# A nanobody against the acetylase RimI

## Target, site and starting binder

The target was RimI from Alicyclobacillus, the enzyme that acetylates ribosomal protein S18; the chain used here may be one domain of it. The binder was a nanobody, changed by a few residues at a time, with each variant compared against the current lead. All structures and binding effects described here were computed, not measured, and would need laboratory confirmation.

Target sequence: MTLTFRLATPSEAELIHAITQDAWEEYRHVAGSSSAFDETPEQIEKALTNGTFMAVLGLLDGETPVLSVRFTLTDHLYFSRLGVRSAHQGRGYARMALAWMEDFAQKRGVREIHCTVRASVPRNVYLYESMGYRKIDEQTVVKSPDVQLIVWTMAKSI

Starting nanobody sequence: QVQLQESGGGLVQAGGSLRLSCAASGRTFSIHRTGWFRQAPGKEREFVAAVYPSSGKTYNADSVKGRFTISRDNAKNTVSLQMNSLKPEDTAVYYCAAIELDGYDDDITYYWGQGTQVTVSS

In silico complex, binder last:
């Protein structure tokens, strides 16, 4: 089985939404939850159509979509919502997607790649650190009077 | 919603200086990376400078490096762009842009101001 990556089209918004909802299910009942659960396929389609962000799909054998990630490309590549379908997690697919995006950015003369991560999710912190990302910023995000999250911005020079 | 309002644009002679300001209002507690973009007539919008709010880390386009300085006043939720040694090629509409940080993974969308005109005469 071969995992390949390509840019998504606006018509694939429902697919991106489904992958995101599946990958995020573990956060549904965690304190602070995620705004991903408020997102609709129509919002994704509109964003892809008007260029608010781009998205990547990861496909097994060129057919089965198992991964998606959103990104913008300005002075740097900024990615978010890197998700792998739950049935396909633990196979190194997120690492392969990161490598693909780094190559994509380098070919366009972009010298940095950035993301955010909750400090309370060590799995994601370890992934990014193992790929050479370093913490460059930290903010406290107040989700409600009783819920605060520490969010790191992580960056890699490429 | 986050709303951004630019000010400080105008007409200035080459070699002169201007200071642009961007004030944020609304749900400002989650404002993250904030910066400036510009668009000259007949050209695509291009990045100018940006700053991260907690670390103060800044980024500048090569074309403005050493001439433009971005800074942030967290107490006032404002971001400023000090533009020195202005050149005619800096003539453009300057837009403030910010990412709203929502904690995990949905801060990729920029919010844009309406823009302020900067004109540098030779």
């Amino acid at each position: 089985m071969t995992l390949t990556f390509r840019l998504a089209t606006p018509s694939e918004a429902e697919l991106i939404h489904a992958i995101t909802q599946d990958a995020w299910e573990e956060y549904r009942h965690v304190a602070g939850s995620s705004s991903a659960f408020d997102e609709t396929p129509e919002q994704i389609e509109k964003a892809l159509t008007n260029g608010t962000f781009m998205a990547v799909l990861g496909l097994l054998d060129g057919e089965t979509p198992v991964l998606s990630v959103r990104f913008t490309l300005t002075d740097h590549l900024y990615f978010s919502r890197l998700g792998v379908r739950s049935a396909h997690q633990g196979r190194g697919y997120a690492r392969m997607a990161l490598a693909w995006m780094e190559d994509f950015a380098q070919k366009r003369g972009v010298r940095e790649i950035h993301c955010t991560v909750r400090a309370s999710v060590p799995r994601n912190v370890y992934l990014y650190e193992s790929m050479g990302y370093r913490k460059i910023d930290e903010q406290t995000v107040v989700k409600s009077p009783d819920v605060q999250l520490i969010v790191w911005t992580m960056a890699k020079s490429i | 919603q986050v709303q951004l309002q630019e000010s400080g644009g105008g007409l200035v002679q080459a070699g002169g200086s201007l200071r642009l300001s961007c004030a944020a209002s609304g749900r400002t507690f989650s404002i993250h990376r904030t910066g400036w973009f510009r668009q000259a007539p007949g050209k695509e919008r291009e990045f100018v400078a940006a700053v991260y709010p907690s670390s103060g880390k800044t980024y500048n386009a090569d074309s403005v490096k050493g001439r433009f300085t971005i800074s942030r006043d967290n107490a006032k939720n404002t971001v400023s762009l000090q533009m020195n040694s202005l050149k005619p090629e800096d003539t453009a509409v300057y837009y403030c842009a910010a990412i709203e940080l929502d904690g995990y993974d949905d801060d990729i969308t920029y919010y844009w101001g309406q823009g302020t005109q900067v004109t540098v005469s030779s």

Both chains are numbered sequentially from their first residue, so the nanobody numbers do not follow an antibody scheme.

The site on the target was mostly strand. One stretch, R134 to K143, combined the acidic D137 and E138 with polar Q139 and T140 and nonpolar V141 and V142. Beside it lay strand residues such as T72, Y78, H114, T116 and V151, with basic R81, R118 and K143 around them. A helix supplied S35 and A36, and a loop supplied D75. In the starting model, the binder's CDR2 lay along I136 to E138, its R33 paired with the target's D75, and its long, acid-rich CDR3 reached toward the basic residues and Y78.

## I99→M

The first edit fell in CDR3, where the binder's I99 packed on the target's Y78. With I99→M, the binder was expected to bind much more tightly, and the variant became the current lead. M99 still packed on Y78, and the binder's H32 gained a modelled hydrogen bond to the same tyrosine. The longer, flexible methionine probably suited the aromatic ring at least as well as isoleucine had.

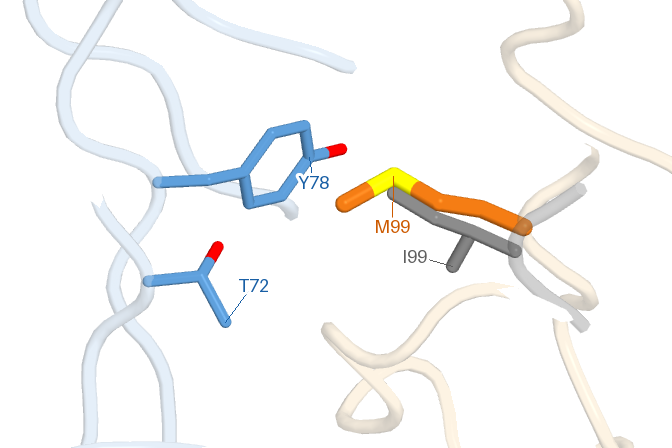
Close-up of I99→M beside the target's T72 and Y78, with the old side chain gray, the new one orange and the target's residues blue. The close-ups each come from a single predicted structure, whose polar contacts are dashed; the text goes by what most predictions agree on, which may be fewer bonds.

## S30→G + I108→E + T109→D

S30, in CDR1, made only slight contact with the target's Q139. In CDR3, I108 packed on R70, F71, T72, Y78 and S80, while T109 packed on T52. In comparison to the current lead, the variant carrying S30→G + I108→E + T109→D showed a large predicted loss of affinity for the target, and the lead stood. The model did not settle on a reliable placement, so there were no new contacts to read. I108→E put a charge where a nonpolar side chain had met F71 and Y78, a likely contributor, though the edits were not separated.

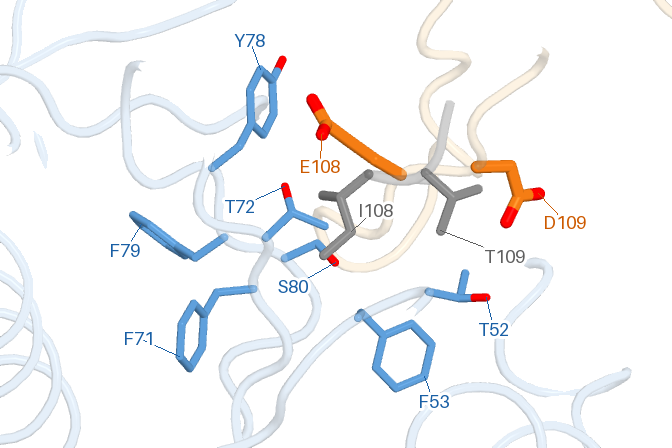
Close-up of I108→E and T109→D, the variant laid onto the earlier design's pose, near the target's T52, F71, T72 and Y78.

## R33→S + D105→H + T109→Q

R33, in CDR1, formed a salt bridge with the target's D75 and also bonded to and packed on H76. D105, in CDR3, paired with the target's R118 and made a backbone hydrogen bond to T116; T109 packed on T52. R33→S + D105→H + T109→Q was predicted to weaken binding severely, so the lead was kept. No dependable pose emerged. Serine carries no charge to pair with D75, which may have contributed, but the trial could not assign the loss to one edit.

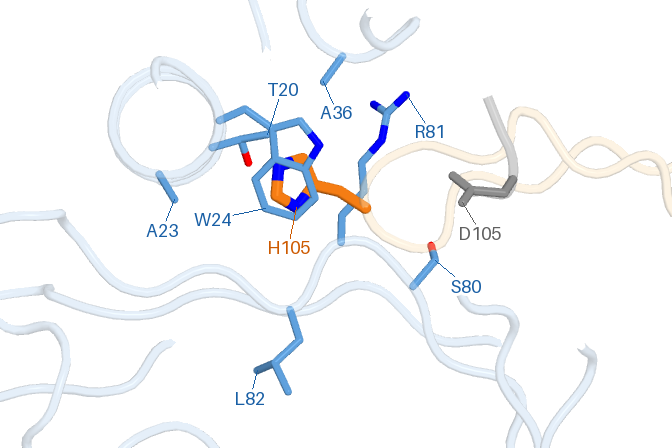
Close-up of D105→H, the variant laid onto the earlier design's pose, near the target's W24, A36, S80 and R81.

## H32→L + S55→N + D106→V

The binder's H32 hydrogen-bonded to the target's Y78 and Q139. S55, in CDR2, bonded to D137 and to the backbone of I136, and packed on D137. D106, in CDR3, bonded to S35, made a backbone hydrogen bond to S80 and formed a salt bridge with R81. Bearing the H32→L + S55→N + D106→V substitutions, the binder was modelled as binding the target far less strongly, and it was set aside. Its pose was too uncertain to interpret. Valine cannot replace an acid opposite R81, a plausible part of the loss among three untested parts.

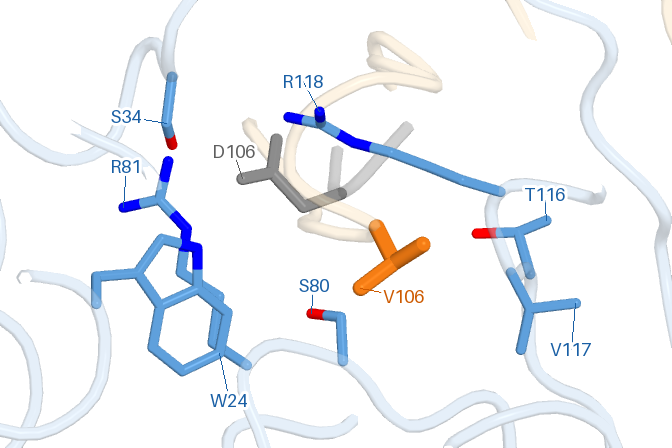
Close-up of D106→V near the target's S34, S80, R81 and R118.

## S55→N + Y59→K + D106→N + T109→I

S55 and D106 again held the contacts just described with the target's I136, D137, S35, S80 and R81. Y59, in CDR2, hydrogen-bonded to the target's E112 and packed on E112 and H114, while T109 packed on T52. With S55→N + Y59→K + D106→N + T109→I, the binder was expected to bind much less tightly, leaving the lead unchanged. Again the modelling gave no trustworthy interface. Asparagine is polar but uncharged, so D106→N would have given up the salt bridge to R81; how much that mattered beside the other edits is unknown.

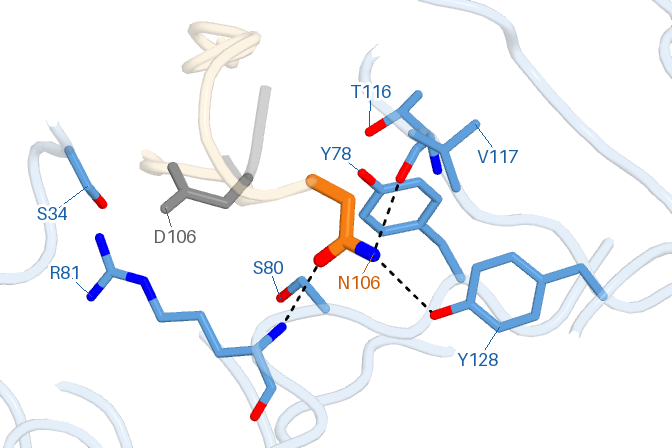
Close-up of D106→N near the target's S34, S80, R81 and T116.

## H32→T

This variant tested CDR1 position 32 alone, where H32 bonded to the target's Y78 and Q139. In comparison to the current lead, the variant carrying H32→T showed a large predicted loss of affinity for the target and was not carried forward. The new side chain could not be placed with confidence. Threonine can still form hydrogen bonds, so the contacts do not explain the size of the loss.

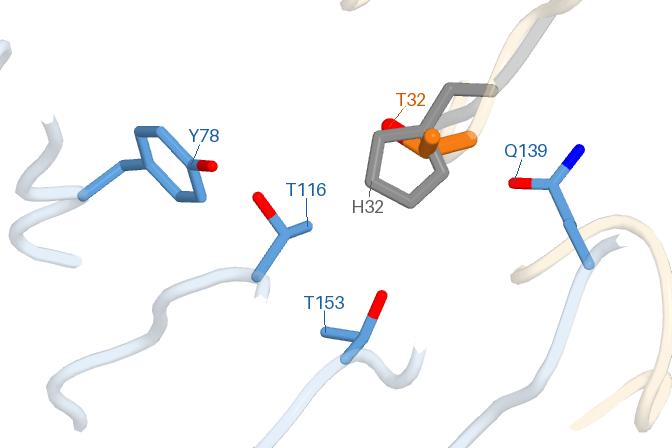
Close-up of H32→T near the target's Y78, T116, Q139 and T153.

## H32→N + K57→R + D105→N

H32 had the same two partners, Y78 and Q139. K57, in CDR2, packed on the target's I136, and D105 held its salt bridge with R118 and its backbone bond to T116. H32→N + K57→R + D105→N was predicted to improve binding plainly, and the variant became the current lead. N32 now bonded to Q139 and T153, R57 kept the packing on I136 despite lying near the like-charged R134, and N105 kept only the backbone bond to T116. Elsewhere, the binder's Y110 bonded to and packed on T72, while L101 lost packing on Q139 and V141 and I108 lost R70. The gain belongs to the set, since no edit was isolated.

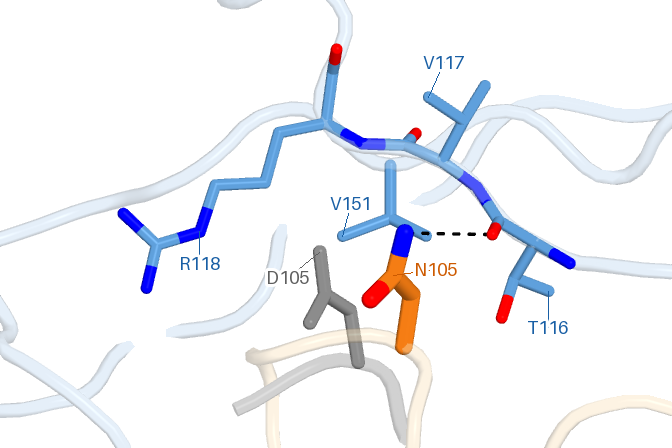
Close-up of D105→N near the target's T116, V117, R118 and V151.

## N32→I

The new N32 bonded to the target's Q139 and T153. Bearing the N32→I substitution, the binder was predicted to bind the target far less strongly, and the lead was retained. I32 made only glancing contact with T116, D137, Q139 and T153. The binder's S55 also lost its bond to the backbone of I136 and its packing on D137, and Y59 lost packing on E112. Isoleucine's nonpolar side chain cannot make the hydrogen bonds asparagine had made, which probably hurt in this context.

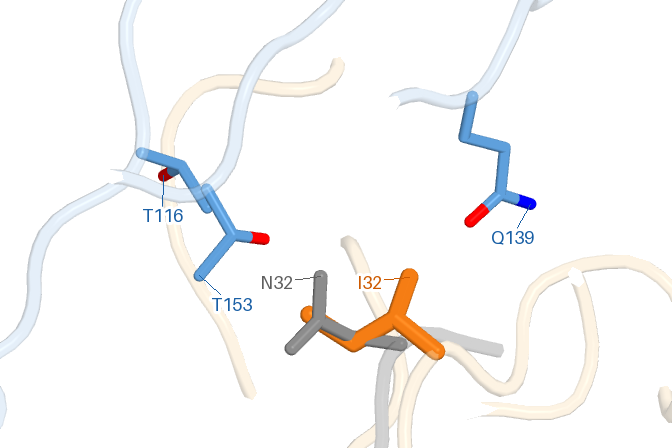
Close-up of N32→I near the target's T116, Q139 and T153.

## R27→L + N32→D + R33→K

R27, in CDR1, had no steady contact with the target. N32 bonded to Q139 and T153, and R33 paired with D75 while bonding to and packing on H76. With R27→L + N32→D + R33→K, the binder was expected to bind much less tightly, so it did not replace the lead. No firm pose was obtained. R33→K preserved the positive charge, whereas N32→D added a negative one near a stretch holding D137 and E138; repulsion there is possible but was not isolated.

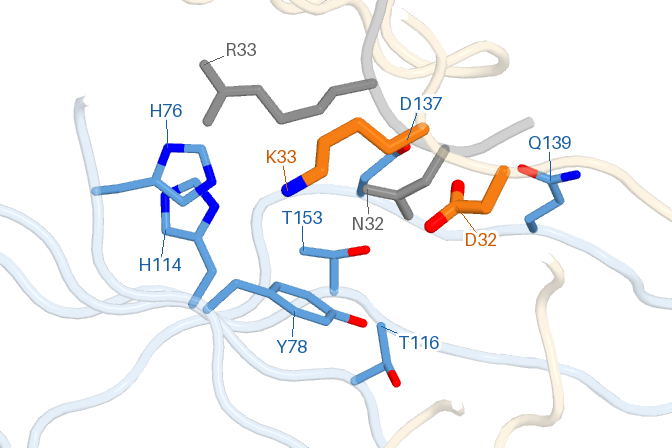
Close-up of N32→D and R33→K near the target's H76, D137, Q139 and T153.

## R57→G

R57 packed on the target's I136 and sat near R134. In comparison to the current lead, the variant carrying R57→G showed a large predicted loss of affinity for the target, and the arginine stayed. The variant's interface was not reliably resolved. Glycine has no side chain to cover I136, the likeliest reason, and removing a like charge near R134 evidently did not compensate in the prediction.

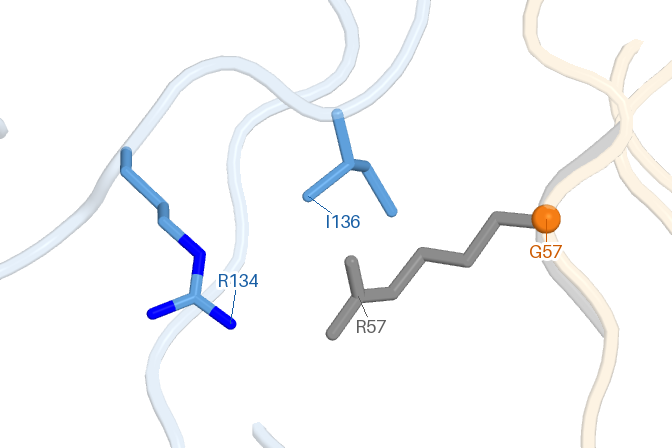
Close-up of R57→G, the variant laid onto the earlier design's pose, near the target's R134 and I136.

## S55→V

S55 bonded through its side chain to D137 and to the backbone of I136, and through its own backbone to D137. S55→V was predicted to weaken binding severely, and the lead was unchanged. V55 kept the backbone bond and the packing on D137 but lost both side-chain bonds, which a nonpolar valine cannot make. The binder's D102 gained contacts with S35 and K143, and I108 regained R70, but Y59 lost packing on E112 and Y110 lost its bond to T72.

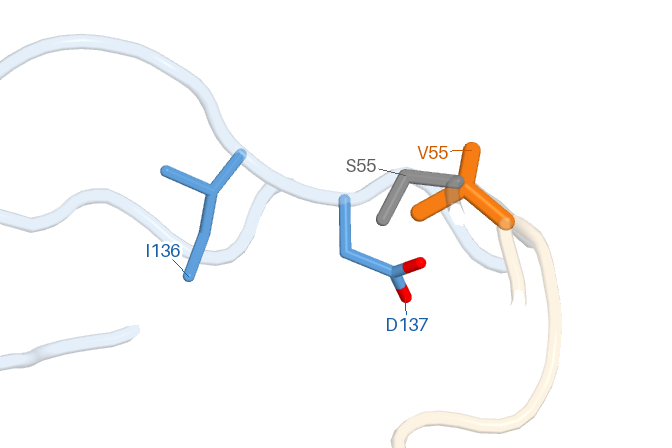
Close-up of S55→V near the target's I136 and D137.

## S55→P

The same serine, with the same contacts to the target's I136 and D137, was next exchanged for proline. Bearing the S55→P substitution, the binder was modelled as binding the target far less strongly, and serine remained in the lead. P55 kept no steady contact with the target. The binder's S54 gained a bond to D137 but lost one to the backbone of E138; L101 regained V141, and Y110 lost its bond to T72. Proline's nonpolar side chain could not replace the serine's hydrogen bonds, a probable cause.

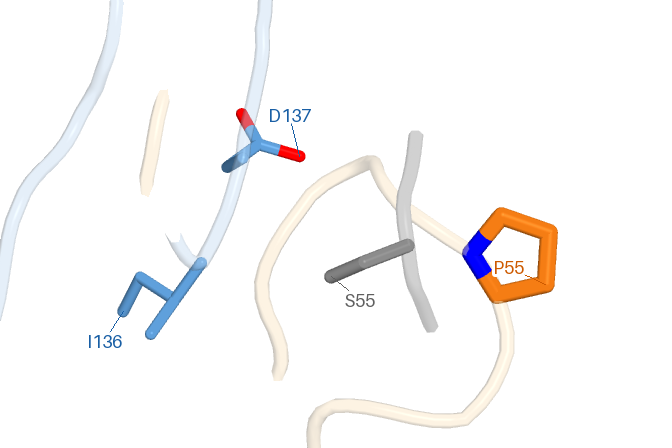
Close-up of S55→P near the target's I136 and D137.

## L101→G

L101, in CDR3, packed on the target's T116 and V151. With L101→G, the binder was expected to bind much less tightly, and leucine was kept. The model offered no confident replacement contacts. The loss probably reflects the missing nonpolar side chain, since glycine has nothing to set against V151.

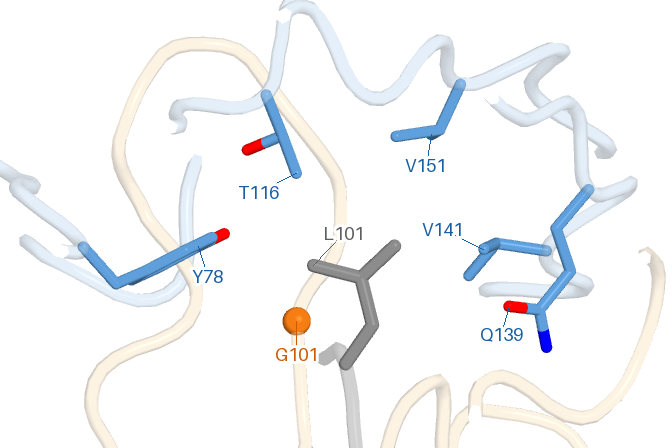
Close-up of L101→G near the target's Y78, T116, V141 and V151.

## N32→Q + Y52→K + Y59→R

N32 bonded to the target's Q139 and T153. Y52, in CDR2, bonded to H114 and packed on H114, I136, D137 and T153, while Y59 bonded to E112 and packed on E112 and H114. In comparison to the current lead, the variant carrying N32→Q + Y52→K + Y59→R showed a large predicted loss of affinity for the target and was dropped. Its placement was unresolved. Two aromatic side chains gave way to basic, non-aromatic ones, which may have cost the broad packing around H114, although the three edits were tested only together.

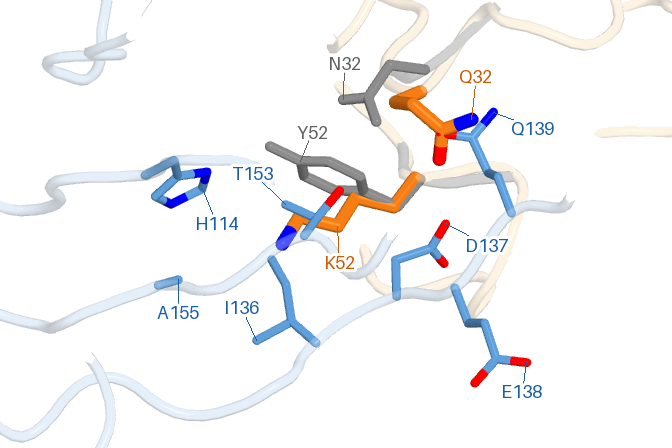
Close-up of Y52→K and N32→Q, the variant laid onto the earlier design's pose, near the target's H114, I136, D137 and Q139.

## N32→I + S54→N + N105→D + I108→A

N32 still bonded to Q139 and T153. S54, in CDR2, made a backbone bond to D137 and a side-chain bond to the backbone of E138. N105 had only its backbone bond to T116, and I108 packed on Y78. N32→I + S54→N + N105→D + I108→A was predicted to improve binding plainly, and the variant became the current lead. I32 packed on Q139, and N54 kept its earlier bonds while adding one to Q139. D105 formed salt bridges with R118 and K143 and contacted S34 and S35; A108 kept its packing on Y78 and added a backbone bond to it. F29 gained V141 and D106 gained T116 and R118, while P53 lost Q139, S55 lost its bond to D137 and Y110 lost its bond to T72. Restoring an acid between two basic residues is a likely contributor, but the gain belongs to the combination.

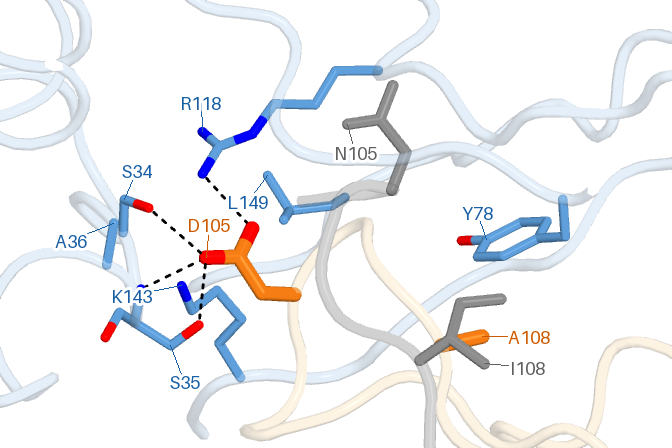
Close-up of N105→D and I108→A, the old binder laid onto the new pose, near the target's S35, Y78, R118 and K143.

## The overall best

This last variant was the best overall, with a large predicted gain over the starting nanobody. It differed from the start by H32→I, S54→N, K57→R, I99→M and I108→A; position 105 had returned to its original aspartate.

Best sequence: QVQLQESGGGLVQAGGSLRLSCAASGRTFSIIRTGWFRQAPGKEREFVAAVYPNSGRTYNADSVKGRFTISRDNAKNTVSLQMNSLKPEDTAVYYCAAMELDGYDDDATYYWGQGTQVTVSS

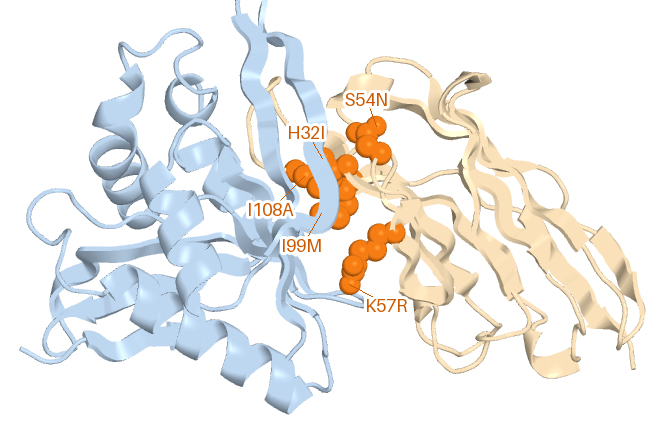
The whole final complex, with the target pale blue, the binder pale orange and the side chains that differ from the start shown as orange spheres.

## What this target wants from a binder

The predictions favor a small, polar serine at binder position 55, facing the target's I136 and D137: valine and proline each failed there alone. They also favor a long basic side chain at 57 to cover I136, since lysine and arginine both served in leads and glycine did not. Leucine at 101 appears to matter for packing near V151, and methionine at 99 was preferred to isoleucine against Y78.

Other lessons are less certain because edits came together. Tyrosines at 52 and 59 look worth keeping around H114, and basic replacements look risky. Acids at 105 and 106 suit the basic R81, R118 and K143, though asparagine at 105 also appeared in a lead. Arginine at 33 suits D75. At 108, a nonpolar residue seems safer than a charged one, and alanine was sufficient in the best design. Asparagine at 54 was compatible with the best design, but its own effect is unknown.

Position 32 depends on its surroundings: isoleucine failed alone yet was accepted alongside other edits, so it is best tested in context. Overall, the predictions advise against removing side chains that cover I136 or V151, and against losing serine's hydrogen bonds beside D137.